Designing a nanobody against a Campylobacter periplasmic protein

A surface that mixes charged side chains, hydrophobic patches and exposed backbone poses a chemical problem: a binder must cover the nonpolar parts while compensating polar groups for the water they lose. Here that surface belongs to a periplasmic protein from Campylobacter, and the binder is a nanobody. All structures and changes in binding are computed, not measured.

Target sequence: MKKFLAFIALSALLLAATQYFEPMQIKFDNRLYSLASSAKPVPNLFTQEYLLPGEKLDSFSYMLSLNTLKFDATPEQAVEQKINDLKELKAKGLKVAYKKGSLANEIYLDITIFSNLNGTPTAEHSIYRYTKQGGNLVLFTIQRRAYKKEGIQRFATNFTIESQDFSKKALATPFPQIISK

Starting nanobody: QVQLQESGGGLVQAGGSLRLSCAASGRTFIIFFMGWFRQAPGKEREFVAAVKLSTGNTYYADSVKGRFTISRDNAKNTVFLQMNSLKPEDTAVYYCAGASSLFNVLMPHHVSYWGKGTQVTVSS

This is the structural model for those sequences.
């Protein structure tokens, strides 16, 4: 009896989150990611994060995000700023690797960073895809993360094969069409 | 590691002001952004303000823009949140946050380092 009511209450809390734009779900690597967070942290930025079933925002292995920036910036300007930020991190001693590339109407960055999140060692491999939609700068990110010594060891051991496969799939994924709510 | 220590919380009447401080210590060179989040009882932790330490560029949530001012003192590895025209809905625990990128400091699940929090209570 109480278990069923508690489950329903938890689900209702998760479903009460504000949604700023479509889509509610994104398919990547034959798996369906569902909206887990929708936010407007500052006036000109809307961000939505998507997770696989059973994953959480503070402990995910894979995450997708869509971000719209409502100001007069080009994908080229945004990529240049991100590269400058990555250069600063690398100059300060973080293990950072990145490469830039292009698709038809996109510029992308392929990024690997080893760092710490609140004392927990982490490794991240991310594909950042920048384009314009309806006059807005849009960033689609496809991210995988490993935590703690053991997780990072597995990440590093399989890095070449898994990173090449991940990047290929991330770049082959259709760029989601954002429809404001 | 990086340690963040907040101070300056307390009880204040509506319309009043408070100034929060957050001192960073440890390996602070990996923090490029510092900022503030707040969490009221029963609510999600929400972004309040952030500053890029190298440039001084500032970012504010809609709910505080015009009332709150974030500033930095890089010599002391400290950021401040000046809170003016306080309202009862500003009542929350305020957390200092540190991150190496703008997106990470704007989103609570991507923040790299948290302080322990300081209570701000605004009475009517």

Numbering runs sequentially along each chain, without an antibody scheme. Target residues are marked as such, and all others are the nanobody's. Each variant is compared with the parent sequence, the best design so far.

What does F32R do in CDR1? It is predicted to be damaging and is dropped. F32 lies against target E88, L89 and K92, whereas arginine forms salt bridges with target D85 and E88 but leaves target L89 and K92. Nonpolar contact seems to matter more here than charge pairing.

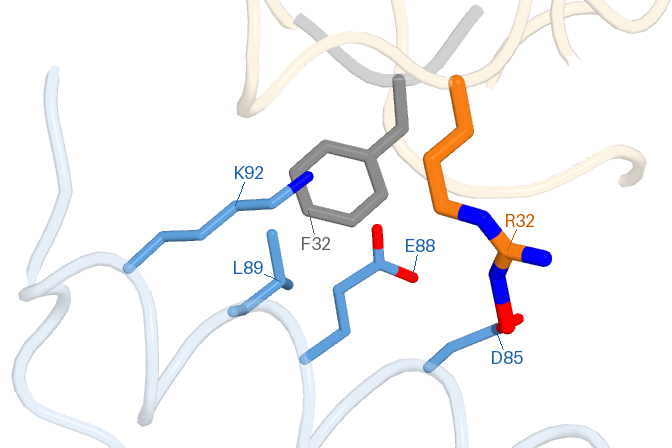
F32R, with the old side chain gray, the new one orange, and target D85, E88, L89 and K92 blue. Here and below, any dashes link polar atoms that lie close in one sampled model; some don't hold up in repeat predictions, and the text doesn't count them.

How does M107V/H109Y fare in CDR3? Predicted binding is much weaker, so the parent sequence stays. Valine still touches target T47, and tyrosine keeps target L57 while adding target S37. Elsewhere some contacts form, but H110 leaves target F60 and M63, and K52 loses its salt bridge to target D85. These indirect losses may contribute, though neither substitution can be blamed alone.

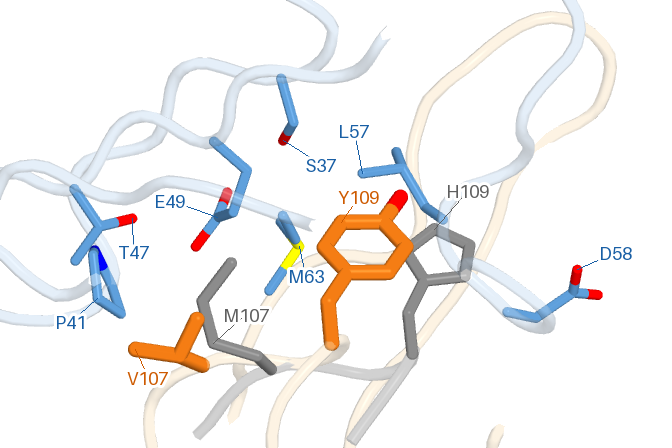
M107V/H109Y beside target S37, T47, E49 and L57.

What follows from I30L/L106Y? The pair is expected to hurt and is set aside. Tyrosine extends this CDR3 position's contact from target P41 to target V42 and L45, while leucine in CDR1 only grazes target L94, where isoleucine rests firmly. The looser fit at 30 may outweigh the added contacts, or the tyrosine may carry its own cost.

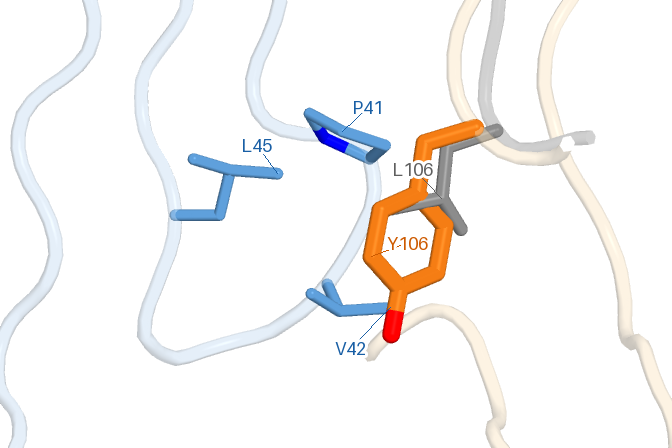
L106Y with target P41, V42 and L45.

What about I30L/F103S/H110G/S112T? Predicted binding is weaker, and none is kept. Leucine again slips from target L94, and serine gives up the contacts of F103 with target L45, N67 and L139. Glycine removes hydrogen bonds to target E49 and R145, while threonine preserves the backbone bond to target N118. Any of the losses could be responsible.

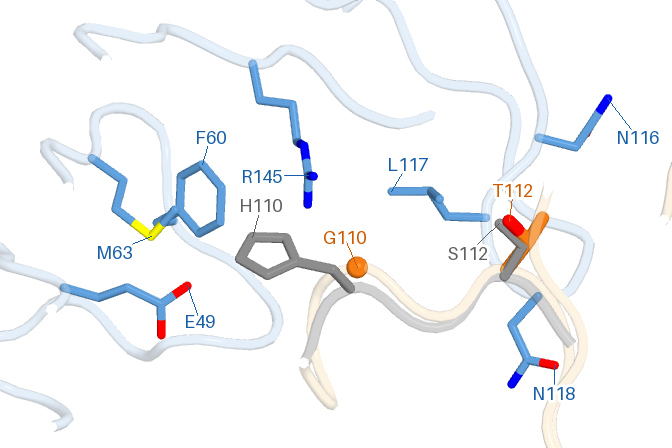
H110G/S112T near target E49, L117, N118 and R145.

What does M107R do alone? It is predicted to be advantageous and enters the parent sequence. Like methionine, arginine lies against target T47, but it also forms a salt bridge with target E49. Its long chain and charged tip probably serve both neighbors at once. The gain comes despite the loss of the bridge between K52 and target D85.

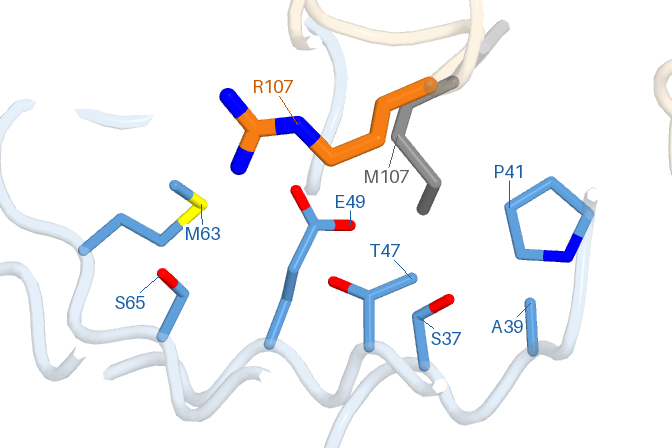
M107R among target S37, T47 and E49.

How does K52R fare in CDR2? It is predicted to be tolerated, with no clear gain, and is not adopted. Arginine bridges to target D85, where lysine now has no stable contact, while F32 shifts from target K92 toward target D85. An added salt bridge need not improve a design.

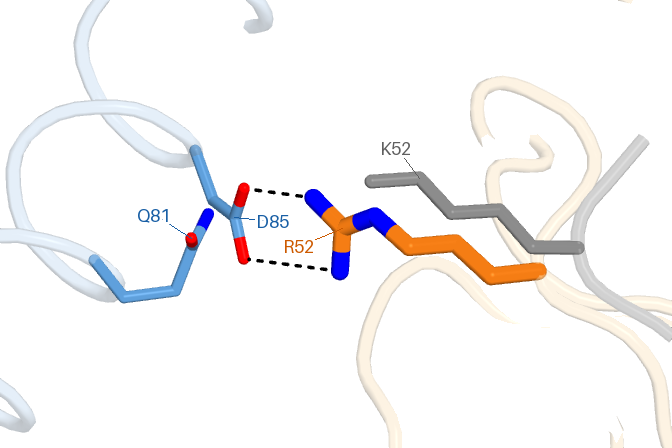
K52R beside target Q81 and D85.

And Y113L? Predicted binding is essentially unchanged, so tyrosine stays. In this parent sequence it only brushes target N116 and N118, and leucine brushes just the latter, which suggests there is little contact to lose.

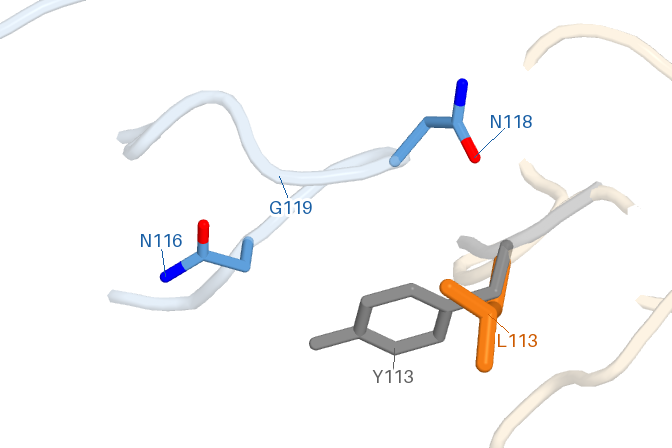
Y113L with target N116, N118 and G119.

What comes of F29S/F32L/F103L/H110N? Predicted binding is stronger, and all four are carried forward. Serine adds a hydrogen bond to the backbone of target K92, and L32 keeps the contacts of phenylalanine while adding target D85. L103 and N110 touch the target more lightly than their predecessors. Meanwhile K52 regains target D85, and R107 and H109 form hydrogen bonds to target S37 and E49, respectively. Smaller side chains may let their neighbors settle, but no single substitution earns the credit.

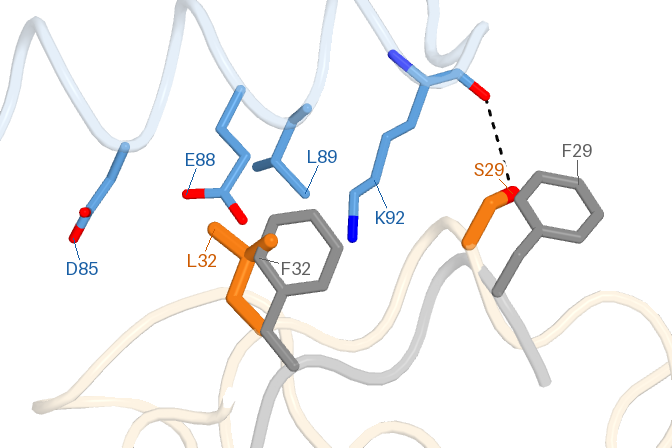
F29S/F32L against target D85, E88, L89 and K92.

How does L32I/L103F/R107K/S112T compare? It is predicted to be damaging and is discarded. I32 and T112 keep their predecessors' partners, and phenylalanine restores firm contact with target L45, N67 and L139. Lysine retains the bridge to target E49 but hydrogen-bonds to target T47 instead of target S37. The contacts do not clearly explain the decline.

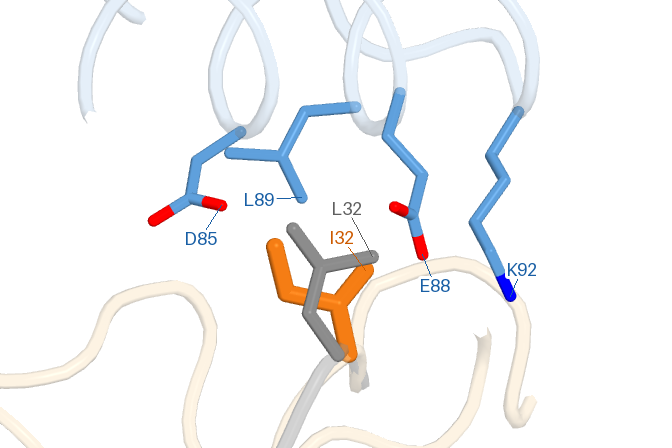
L32I beside target D85, E88, L89 and K92.

What happens with K52M/R107T/H109W/V111P? This variant is expected to hurt greatly, and the parent sequence stands. It cannot be placed reliably on the target, so its contacts are unknown. It removes the side chains that bridge to target D85 and E49, and proline constrains the CDR3 backbone, either of which could contribute.

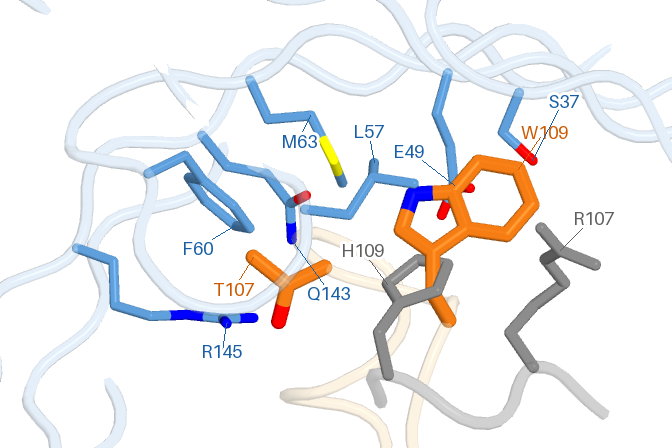
R107T/H109W laid onto the parent's pose, near target S37, E49, L57 and R145.

What does S100I/L102F bring to CDR3? It is expected to help, and both substitutions join the parent sequence. Serine touches only target L89, whereas isoleucine also reaches target L94 and I113. Leucine at 102 has no lasting contact, but phenylalanine meets target L45 and F71. Burying more hydrophobic surface is the likely reason, though the two contributions cannot be separated.

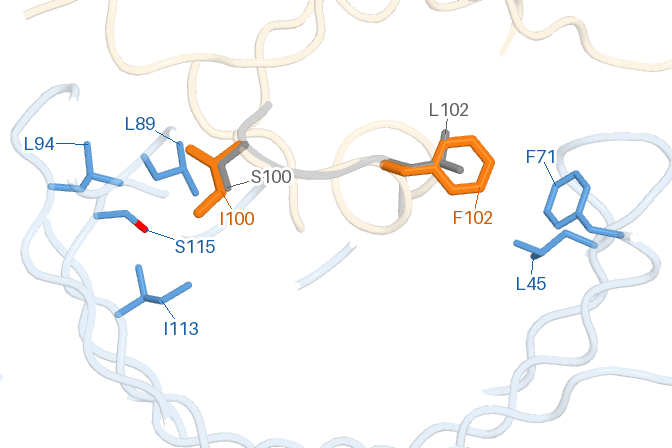
S100I/L102F among target L45, F71, L89, L94 and I113.

What is the effect of S29R/I30H? The pair is predicted to be tolerated but brings no advantage and is not kept. Arginine lies along target K92 and bonds to its backbone, where serine now makes only glancing contact. Histidine takes over the contact with target L94, so this edge appears to accept some variety.

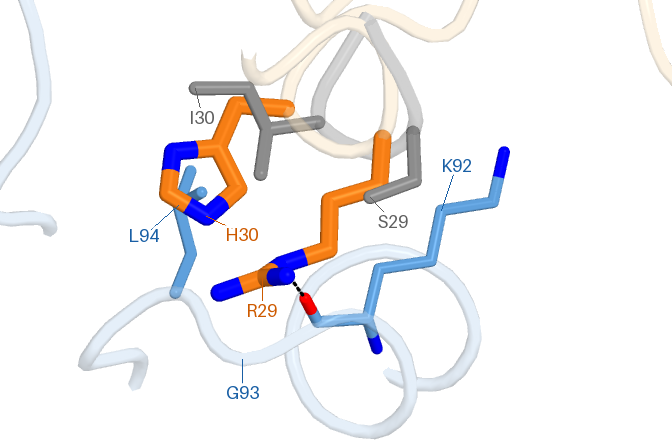
S29R/I30H by target K92, G93 and L94.

Where does I30Y/K52Y/L103I/L106A lead? Predicted binding is weaker, leaving the parent sequence unchanged. Y30 touches target G93 as well as target L94, and position 103 remains loosely engaged. Y52 replaces a salt bridge with hydrogen bonds to target D85 and E88, and alanine keeps target P41 but loses target L45. The lost charge and reduced packing are both plausible costs.

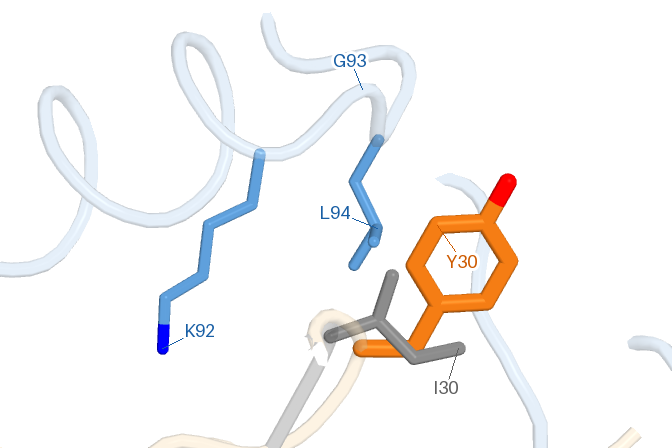
I30Y with target K92, G93 and L94.

How about L32F/S101G/V105I/N110R? It is expected to hurt and is dropped. Phenylalanine has the same partners as leucine, glycine loses a faint contact with target K82, and position 105 stays unengaged. Arginine trades a hydrogen bond to target R145 for a salt bridge with target E49. That trade or a more flexible loop might matter, but the contacts do not settle it.

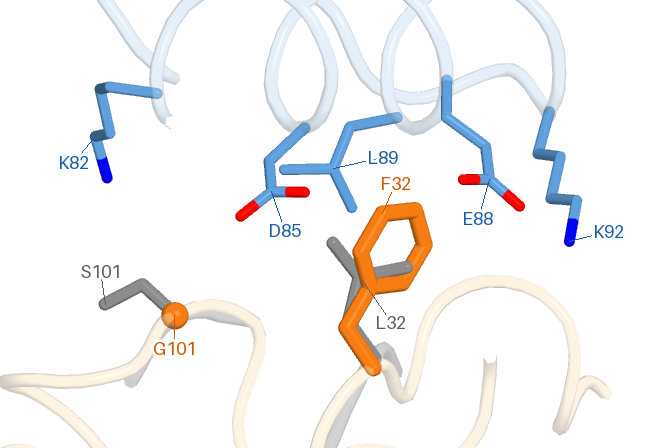
L32F/S101G near target K82, D85, E88, L89 and K92.

What results from S54E/F102W/S112L/Y113F? It is predicted to be severely damaging, and none is retained. Glutamate puts a negative charge near target E88, and tryptophan exchanges target F71 for target L69. Positions 112 and 113 lose their hydrogen bonds to target N116, and backbone bonds from 111 to target N118 and from 112 to target G119 also vanish. Repulsion and a frayed hydrogen-bond network are likely contributors.

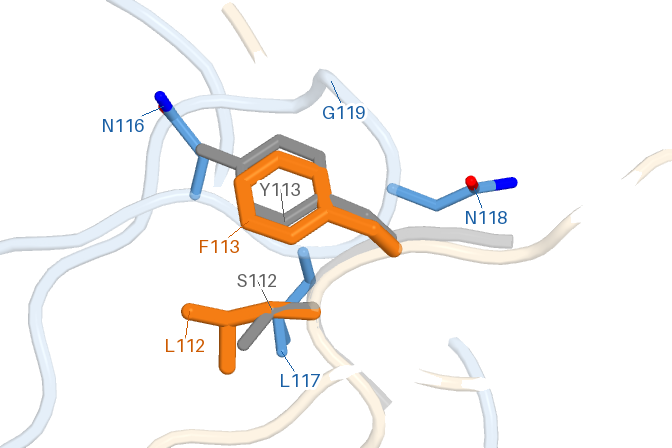
S112L/Y113F along target N116, L117, N118 and G119.

What does Y59L/V111F do? Predicted binding is far weaker, so the pair is rejected. Position 59 only skims target V42 either way. V111 pairs its backbone with target N118, but phenylalanine holds no stable contact, and S112 and Y113 lose bonds to target G119 and N116, respectively. The bulky ring may dislodge this stretch, although Y59L could also contribute.

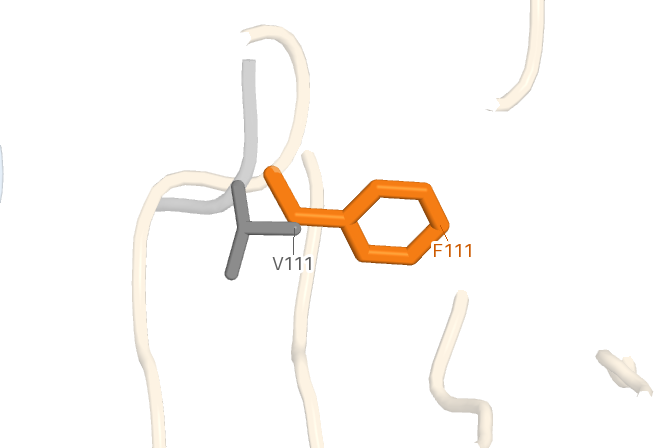
V111F, with no target residue close enough to be drawn.

How does S54Y fare? It is predicted to be tolerated, with binding about level, so serine stays. Tyrosine rests against target E88, which serine hardly reaches, but the added contact brings no evident benefit.

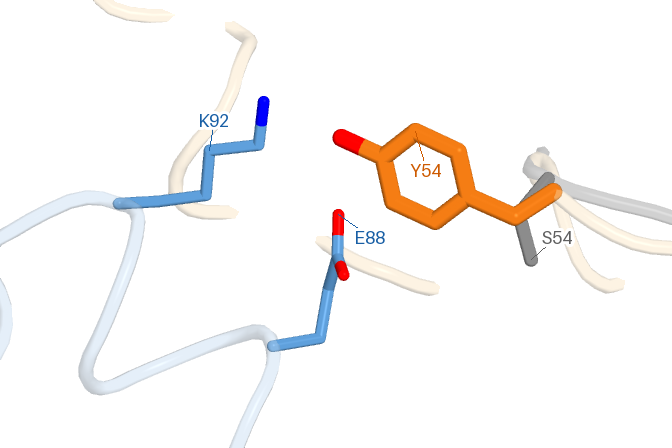
S54Y beside target E88 and K92.

The best design carries F29S/F32L/S100I/L102F/F103L/M107R/H110N. Its predicted binding is much stronger than that of the starting nanobody, and its interface is modelled with confidence.

Final sequence: QVQLQESGGGLVQAGGSLRLSCAASGRTSIILFMGWFRQAPGKEREFVAAVKLSTGNTYYADSVKGRFTISRDNAKNTVFLQMNSLKPEDTAVYYCAGAISFLNVLRPHNVSYWGKGTQVTVSS

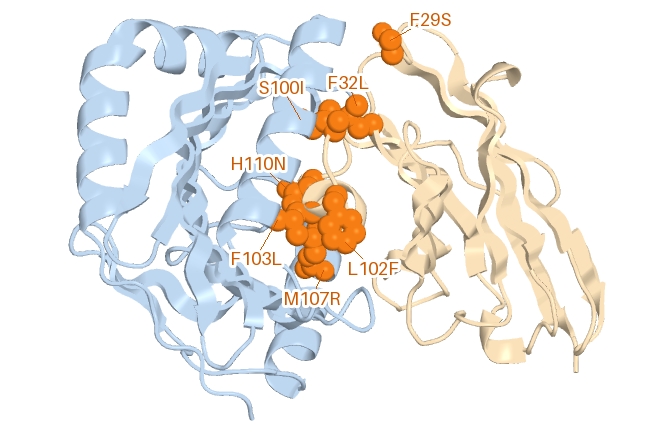
The final complex, with the target pale blue, the nanobody pale orange, and side chains that differ from the start as orange spheres.

The predictions favor hydrophobic side chains on two patches: I30, L32 and I100 around target L89 and L94, and F102 and L106 around target L45. Between nonpolar and charged chemistry at 107, they favor arginine reaching target E49, the only gain traced to a single substitution. K52 supplies another positive charge opposite target D85, while H109 and N110 offer hydrogen bonds to target E49 and R145. Framework F47 and D62, never varied, meet the target loop from K40 to P43.

The predictions also favor keeping V111, S112 and Y113, whose hydrogen bonds run along target N116 to G119. They argue against arginine at 32 and, less certainly because the substitutions come in groups, against bulk at 111 or 112, an acid at 54, and short uncharged residues at 107. Extra contacts at 29 or 54 bring no clear predicted gain.